Student: The target is an HTH marR-type domain-containing protein from Hyphomicrobiales.

Target sequence: MIDQLAIEAYALSATFRRHGTVLAARAGQTQPRWQVLRAASMELLSVPQIARRLGVTRQNVQRITDELVADRLVQLVLNQDHKASPHLVLTPRGQETLDALTEAGVDYRKAVWPRLRHVDLADLVALLKSVNHALAEVDLEAETVEGAKSRRSGEGRRIRKSS

Starting nanobody: DVQLQESGGGSVQAGGSLTLSCTASGLTGEPVYSGWYRQAPGKERELIATITMNDITGYKDSVQGRFIITRDNTGDNTKSTVTLQMNRLKPEDTAVYYCNTLLDGEEEYTWGQGTRVTVSS

Co-folded model of the target and the binder:
């Protein structure tokens, strides 16, 4: 059952990425640029913080950030708590771009709602949050360290199952 | 020529409140990020509150829950005001308070001249 959940989760994620790519293009953007713009509009975040939030590499977020700065959609401000990691803030042009992306998202929800209105989306979201929370508590690195310290069969070690 | 002017400083007893205002004039671009700083005698200037054009706020732990930063750009585009509401003031809040802003397209902050706040025991 866990394997079936993972298969459907990956398929759903791929579908949202494809849809996001099409929607972002309507505002002259890409899905990754949309995600960085949205993150920067919601909190004062550095590149490493955005990377953790989005589940992507720091290198990828840095590249996207450099593009957004060059396009004057984003500016960098000095992070007083972390001297080496500036925060991203939206410019007025960046906000206008995000507004267009947000409107595309509204149009998308209107287009897909008739196909999903028989689904209890609130319940599905709650279940997914619970699963994500439970799986995030699994520490595969700790299990690896314990396994490496116990080599003989007579010592016995429990191995926590991940994912 | 962009200039920031702080106002609202003064003397107050511990437990009291003050409201500081930072008014920008001569804007050459939209403020994308603004901050309030303070400098107590013999200490370094420290950032205490920030606000972005999206109304994202940040606070130093020492003022969290007591100070509230807001901005008002809803009028015409000739003025911008950033406000710091300071509640439950303590003698340790005694300092000169400065505001700054970063404008769209600028790399350097514009600073105000400061306003003094004195909190007596």
């Amino acid at each position: 059952m866990i394997d079936q959940l993972a298969i459907e989760a990956y398929a759903l994620s791929a579908t949202f990425r494809r849809h996001g790519t099409v929607l972002a293009a309507r505002a002259g953007q890409t899905q990754p640029r949309w995600q960085v713009l949205r993150a920067a509009s919601m909190e004062l975040l550095s590149v490493p913080q955005i990377a953790r939030r989005l589940g992507v590499t720091r290198q990828n977020v840095q590249r996207i950030t450099d593009e957004l700065v060059a396009d004057r959609l984003v500016q960098l401000v000095l992070n007083q708590d972390h001297k080496a990691s500036p925060h991203l803030v939206l410019t007025p042009r960046g906000q206008e771009t995000l507004d267009a992306l947000t409107e595309a998202g509204v149009d998308y929800r209107k287009a897909v709602w008739p196909r999903l209105r028989h689904v209890d989306l609130a319940d599905l979201v709650a279940l997914l949050k619970s699963v994500n929370h439970a799986l995030a508590e699994v520490d595969l690195e700790a299990e690896t360290v314990e396994g490496a310290k116990s080599r003989r069969s007579g010592e016995g070690r429990r191995i926590r199952k991940s994912s | 020529d962009v200039q920031l002017q702080e106002s609202g400083g003064g003397s107050v007893q511990a437990g009291g409140s003050l409201t500081l205002s930072c008014t920008a004039s001569g804007l050459t671009g939209e403020p994308v990020y603004s901050g309030w700083y303070r400098q107590a005698p013999g200490k370094e200037r420290e950032l205490i509150a920030t606000i972005t054009m999206n109304d994202i706020t940040g606070y130093k732990d020492s003022v969290q829950g007591r100070f509230i930063i807001t901005r008002d750009n809803t009028g015409d585009n000739t003025k911008s005001t950033v406000t710091l509401q300071m509640n439950r003031l303590k003698p340790e809040d005694t300092a000169v308070y400065y505001c700054n802003t970063l404008l769209d397209g600028e790399e350097e902050y514009t600073w105000g001249q400061g306003t003094r706040v004195t909190v007596s025991s």

Tutor: All structures and binding effects here are computed rather than measured.

Student: The first trial makes three binder replacements, numbered sequentially along the chain: V32->Q, M53->A and G105->M. Would this variant lose grip on the target?

Tutor: Yes, its predicted grip loosens greatly. Beforehand, V32 in CDR1 rests against target V89, M53 in CDR2 lies across target L90, T91, P92 and Q95, and G105 in CDR3 makes a backbone hydrogen bond to target Q75. The variant cannot be placed reliably, and no single replacement can be blamed.

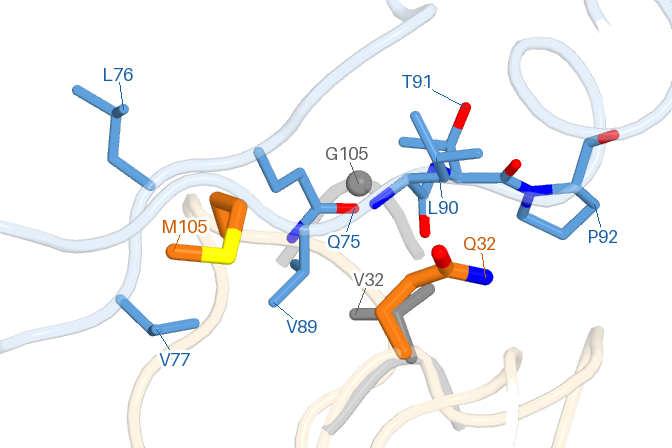
G105->M and V32->Q are laid onto the earlier pose near target Q75, V89 and P92, with old side chains gray, new ones orange and target residues blue. Each close-up shows one of several predicted models, with close polar atoms joined by dashes; the text goes by what most predictions agree on, which may be fewer bonds.

Student: What happens to binding in the N54->F variant?

Tutor: It is predicted to drop sharply. N54 in CDR2 hydrogen-bonds to target Q95, and with phenylalanine no dependable binding arrangement emerges. The ring cannot replace an amide's hydrogen bonds and may be too bulky here.

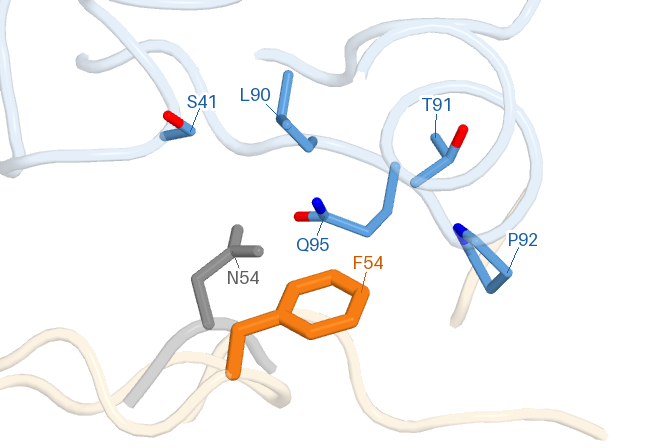
N54->F is shown with target S41, P92 and Q95.

Student: How about V32->K, I56->N and G105->L for the binder? Worth it?

Tutor: Probably not; binding is predicted to fall steeply. I56 in CDR2 originally lies along target S41, M42, E43 and L44. The trial makes both it and V32 polar while removing glycine's flexibility at 105. Any of these could hurt, but the variant's placement is too uncertain to tell.

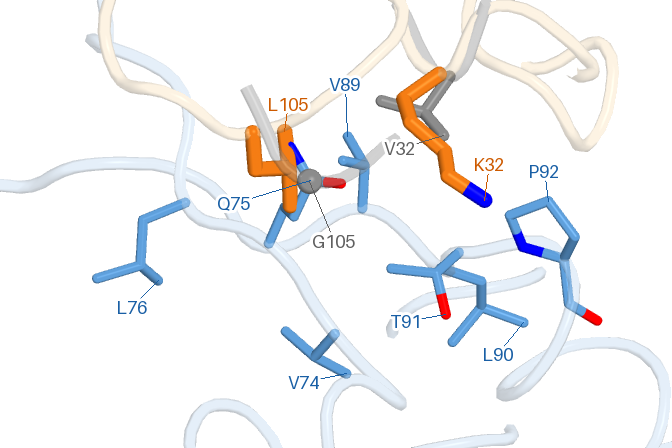
V32->K and G105->L are laid onto the earlier pose near target Q75, V89 and P92.

Student: Does the Y109->Q variant outperform the running best, still the starting design?

Tutor: Yes, it is predicted to bind better and becomes the running best. Both residues at this CDR3 position only graze target V77 and L78, and binder M53 loses its contact with target Q95. A slimmer polar side chain may suit the spot, though these contacts do not explain the gain.

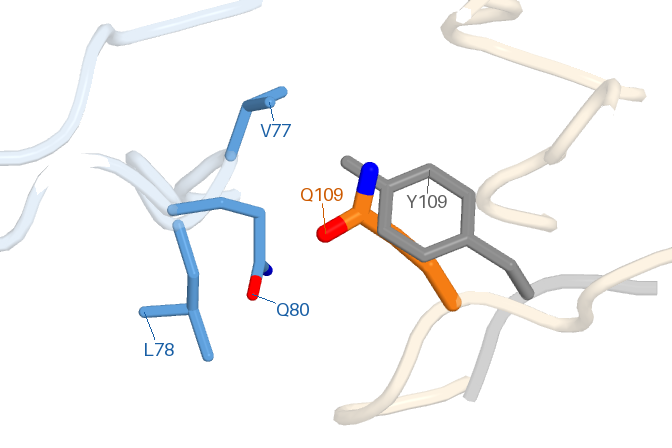
Y109->Q is shown with target V77, L78 and Q80.

Student: Were the binder to carry Q109->L, how would it fare against the running best?

Tutor: Worse, by prediction, so Q109 stays. Leucine trades faint contact with target V77 and L78 for faint contact with Q80. Since both tyrosine and leucine trail glutamine, its amide may matter more than simply being smaller than a ring.

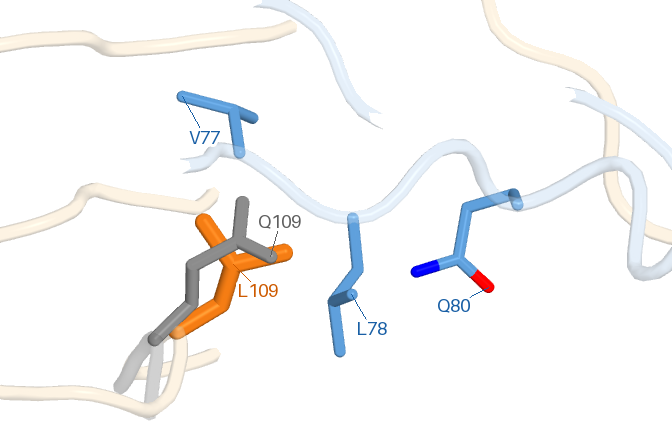
Q109->L is shown with target V77, L78 and Q80.

Student: If the M53->Y variant were made, would it lose grip?

Tutor: No, its modelled grip stays about the same. Tyrosine keeps target P92, gives up L90 and T91, and reaches Q95. Elsewhere, binder N54 gains a hydrogen bond to the target's S41 backbone, and binder D104 a salt bridge with target R72. Gains and losses may cancel, and M53 stays.

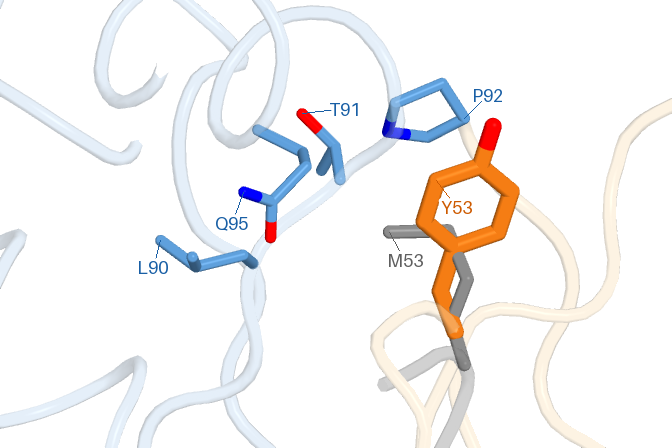
M53->Y is shown with target L90, T91, P92 and Q95.

Student: What happens to binding with L103->V?

Tutor: It is predicted to go up, so V103 joins Q109 in the running best. L103 in CDR3 makes a backbone hydrogen bond to target Q75, whereas valine hardly reaches that residue, and binder G105 loses its bond to it too. Those losses do not explain a gain. Valine, branched close to the backbone, might favor a more suitable loop shape.

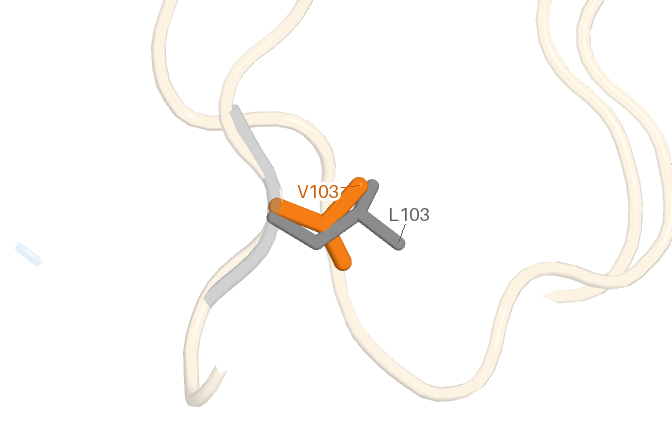
L103->V is shown with no target residue close enough to draw.

Student: Is D55->G worth making in the binder?

Tutor: Not for binding; little change is expected. Neither residue at this CDR2 position keeps a lasting contact with the target, which may be why the charge is dispensable. Binder Y33 loses contact with target L44 at no evident cost. The running best keeps D55.

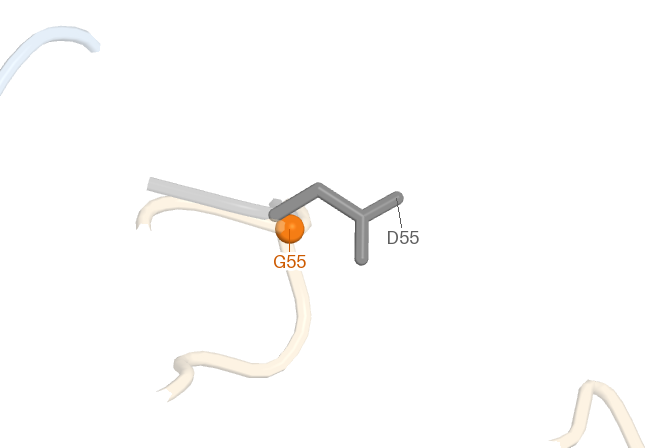
D55->G is shown with no target residue close enough to draw.

Student: Does the V32->F variant outperform the running best?

Tutor: No, it underperforms in the predictions, so V32 stays. Valine contacts target V89, and phenylalanine adds Q75, T91 and P92. However, binder Y33 and T50 both lose target L44, and binder M53 shifts from target T91 to Q95. The ring may win its contacts by displacing other parts of the interface.

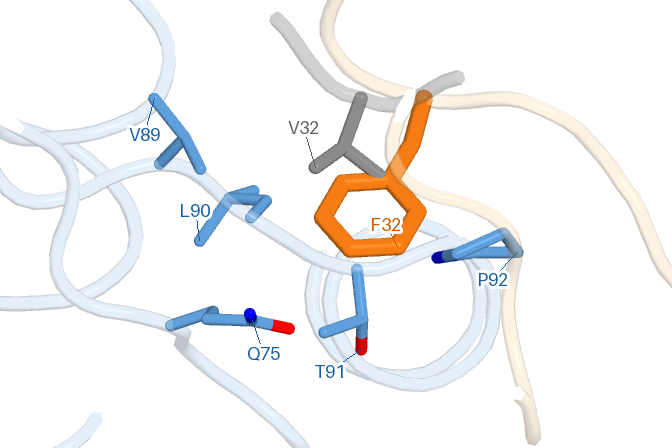
V32->F is shown with target Q75, V89, T91 and P92.

Student: Were the binder to carry P31->V, how would it fare?

Tutor: Its expected binding is on par with the running best, which keeps P31. Neither residue engages the target steadily from this CDR1 position, and proline's rigidity seems unnecessary there.

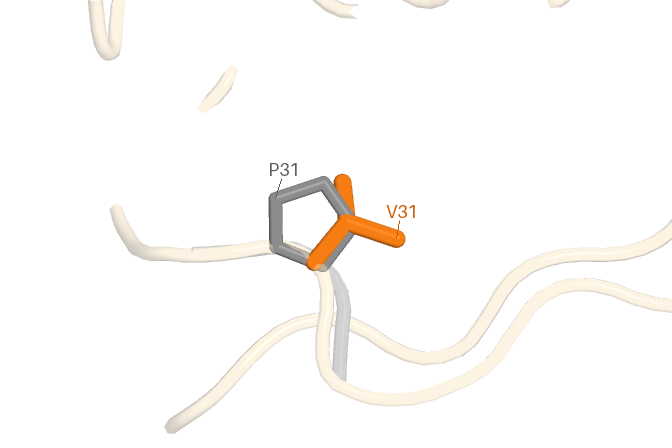
P31->V is shown with no target residue close enough to draw.

Student: Would an L102->Y variant lose grip on the target?

Tutor: Yes, its computed grip loosens, and L102 stays. This CDR3 leucine sits against target Q75. Tyrosine instead meets target V77 and hydrogen-bonds to the L78 backbone. Meanwhile binder Q109 loses the bond it makes to that backbone in the running best, and binder T50 loses target L44. Tyrosine may be competing for a partner that is already satisfied.

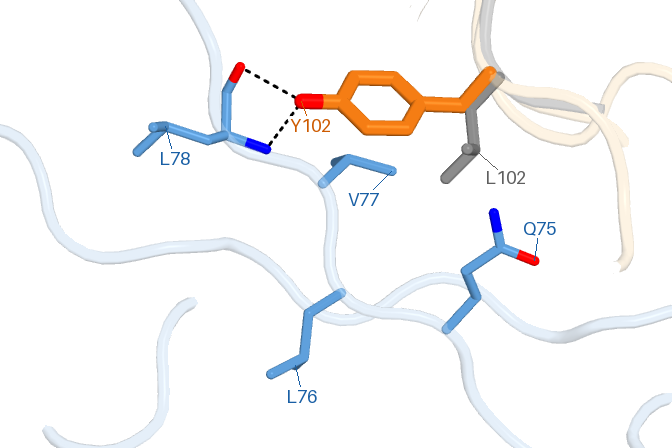
L102->Y is shown with target Q75, V77 and L78.

Student: What happens to binding in the G105->K variant?

Tutor: It is expected to go down, so G105 stays. Glycine now only brushes target R72 and Q75, and lysine brushes just Q75. A positive charge near target R72 may be unwelcome, or the loop may need glycine's flexibility; the contacts do not settle it.

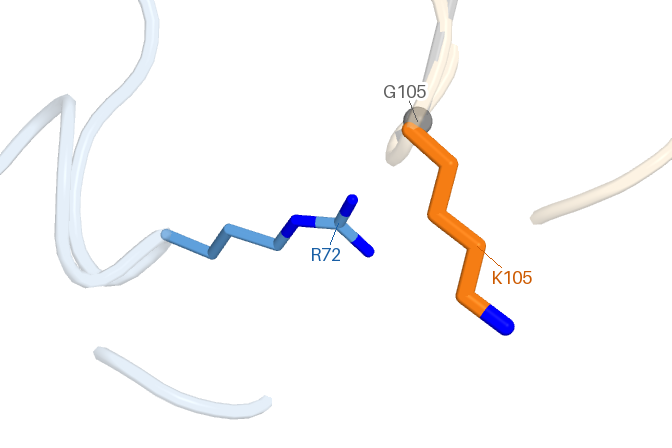
G105->K is shown with target R72.

Student: How about T50->N, D55->G and E107->T together? Worth it?

Tutor: Probably, yes. A gain in binding is predicted, and all three enter the running best. In CDR2, N50 touches target L44 more lightly than T50 does, while positions 55 and 107 have no stable target contact before or after. Binder N54 gains a hydrogen bond to the target's S41 backbone, and binder D104 a salt bridge with target R72.

The loops may settle better, but those same bonds accompany M53->Y without a net gain. D55->G alone is about neutral, and no single replacement can take the credit.

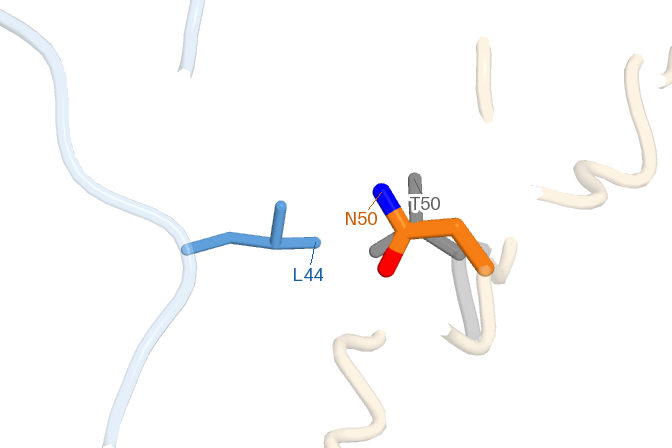
T50->N is shown with target L44.

Student: Does the G58->E variant outperform this running best?

Tutor: No, they are predicted to perform alike, and G58 stays. Glycine in this CDR2 position has no steady partner, while glutamate leans on target L44. Binder L47 gains target Q80, but binder Y33 loses target V89, so the changes may offset each other.

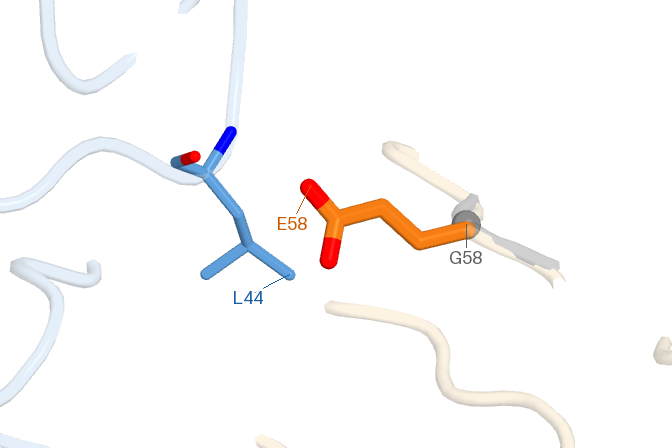
G58->E is shown with target L44.

Student: Were the binder to carry V32->I, L102->F and G105->D, how would it fare?

Tutor: Far worse than the running best, according to the prediction. Beforehand, V32 contacts target V89, L102 contacts target Q75, and G105 skims target R72 and Q75. Afterwards there is no trustworthy complex to inspect. Larger residues at each position also do worse singly in earlier trials, so crowding is plausible, but these particular replacements are not separated.

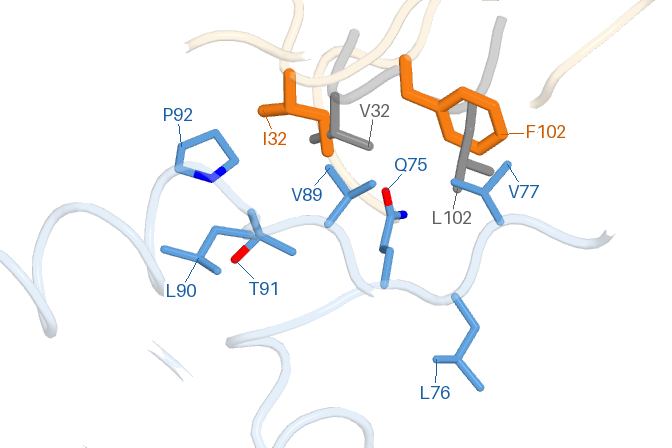
V32->I and L102->F are shown with target Q75, V77, V89 and P92.

Student: Which design is best overall?

Tutor: The one carrying T50->N, D55->G, L103->V, E107->T and Y109->Q. Its predicted binding is far better than the starting design's, with moderate confidence in the modelled interface.

Final sequence: DVQLQESGGGSVQAGGSLTLSCTASGLTGEPVYSGWYRQAPGKERELIANITMNGITGYKDSVQGRFIITRDNTGDNTKSTVTLQMNRLKPEDTAVYYCNTLVDGETEQTWGQGTRVTVSS

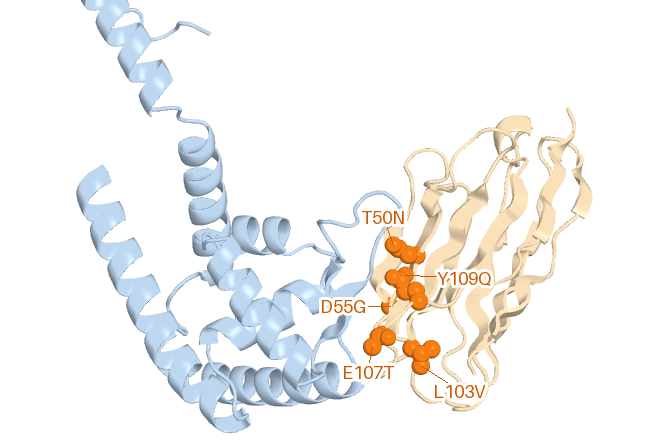
The final complex shows the target in pale blue and the binder in pale orange, with side chains that differ from the start as orange spheres.

Student: What does this target want from a binder?

Tutor: The predictions favor nonpolar contact with the target's strands: binder V32 on V89, binder Y33 on V77 and V89, and binder L102 against Q75. Binder M53 covers target T91 and P92, though tyrosine is tolerated there, and binder E30 also meets P92. Binder I56 and T52 cover the target stretch from S41 to L44.

Among polar contacts, they favor amides at binder 54 and 109, bonding to the target backbone at S41 and L78. The acidic binder D104 pairs with target R72, and binder E106 makes a backbone hydrogen bond to target Q75, though neither is varied. Valine is preferred to leucine at binder 103 despite scant contact.

In the binder, the predictions argue against phenylalanine at 32 or 54, tyrosine at 102, leucine or tyrosine at 109, and lysine in place of glycine at 105. Extra bulk seems a poor trade when it costs other residues their contacts.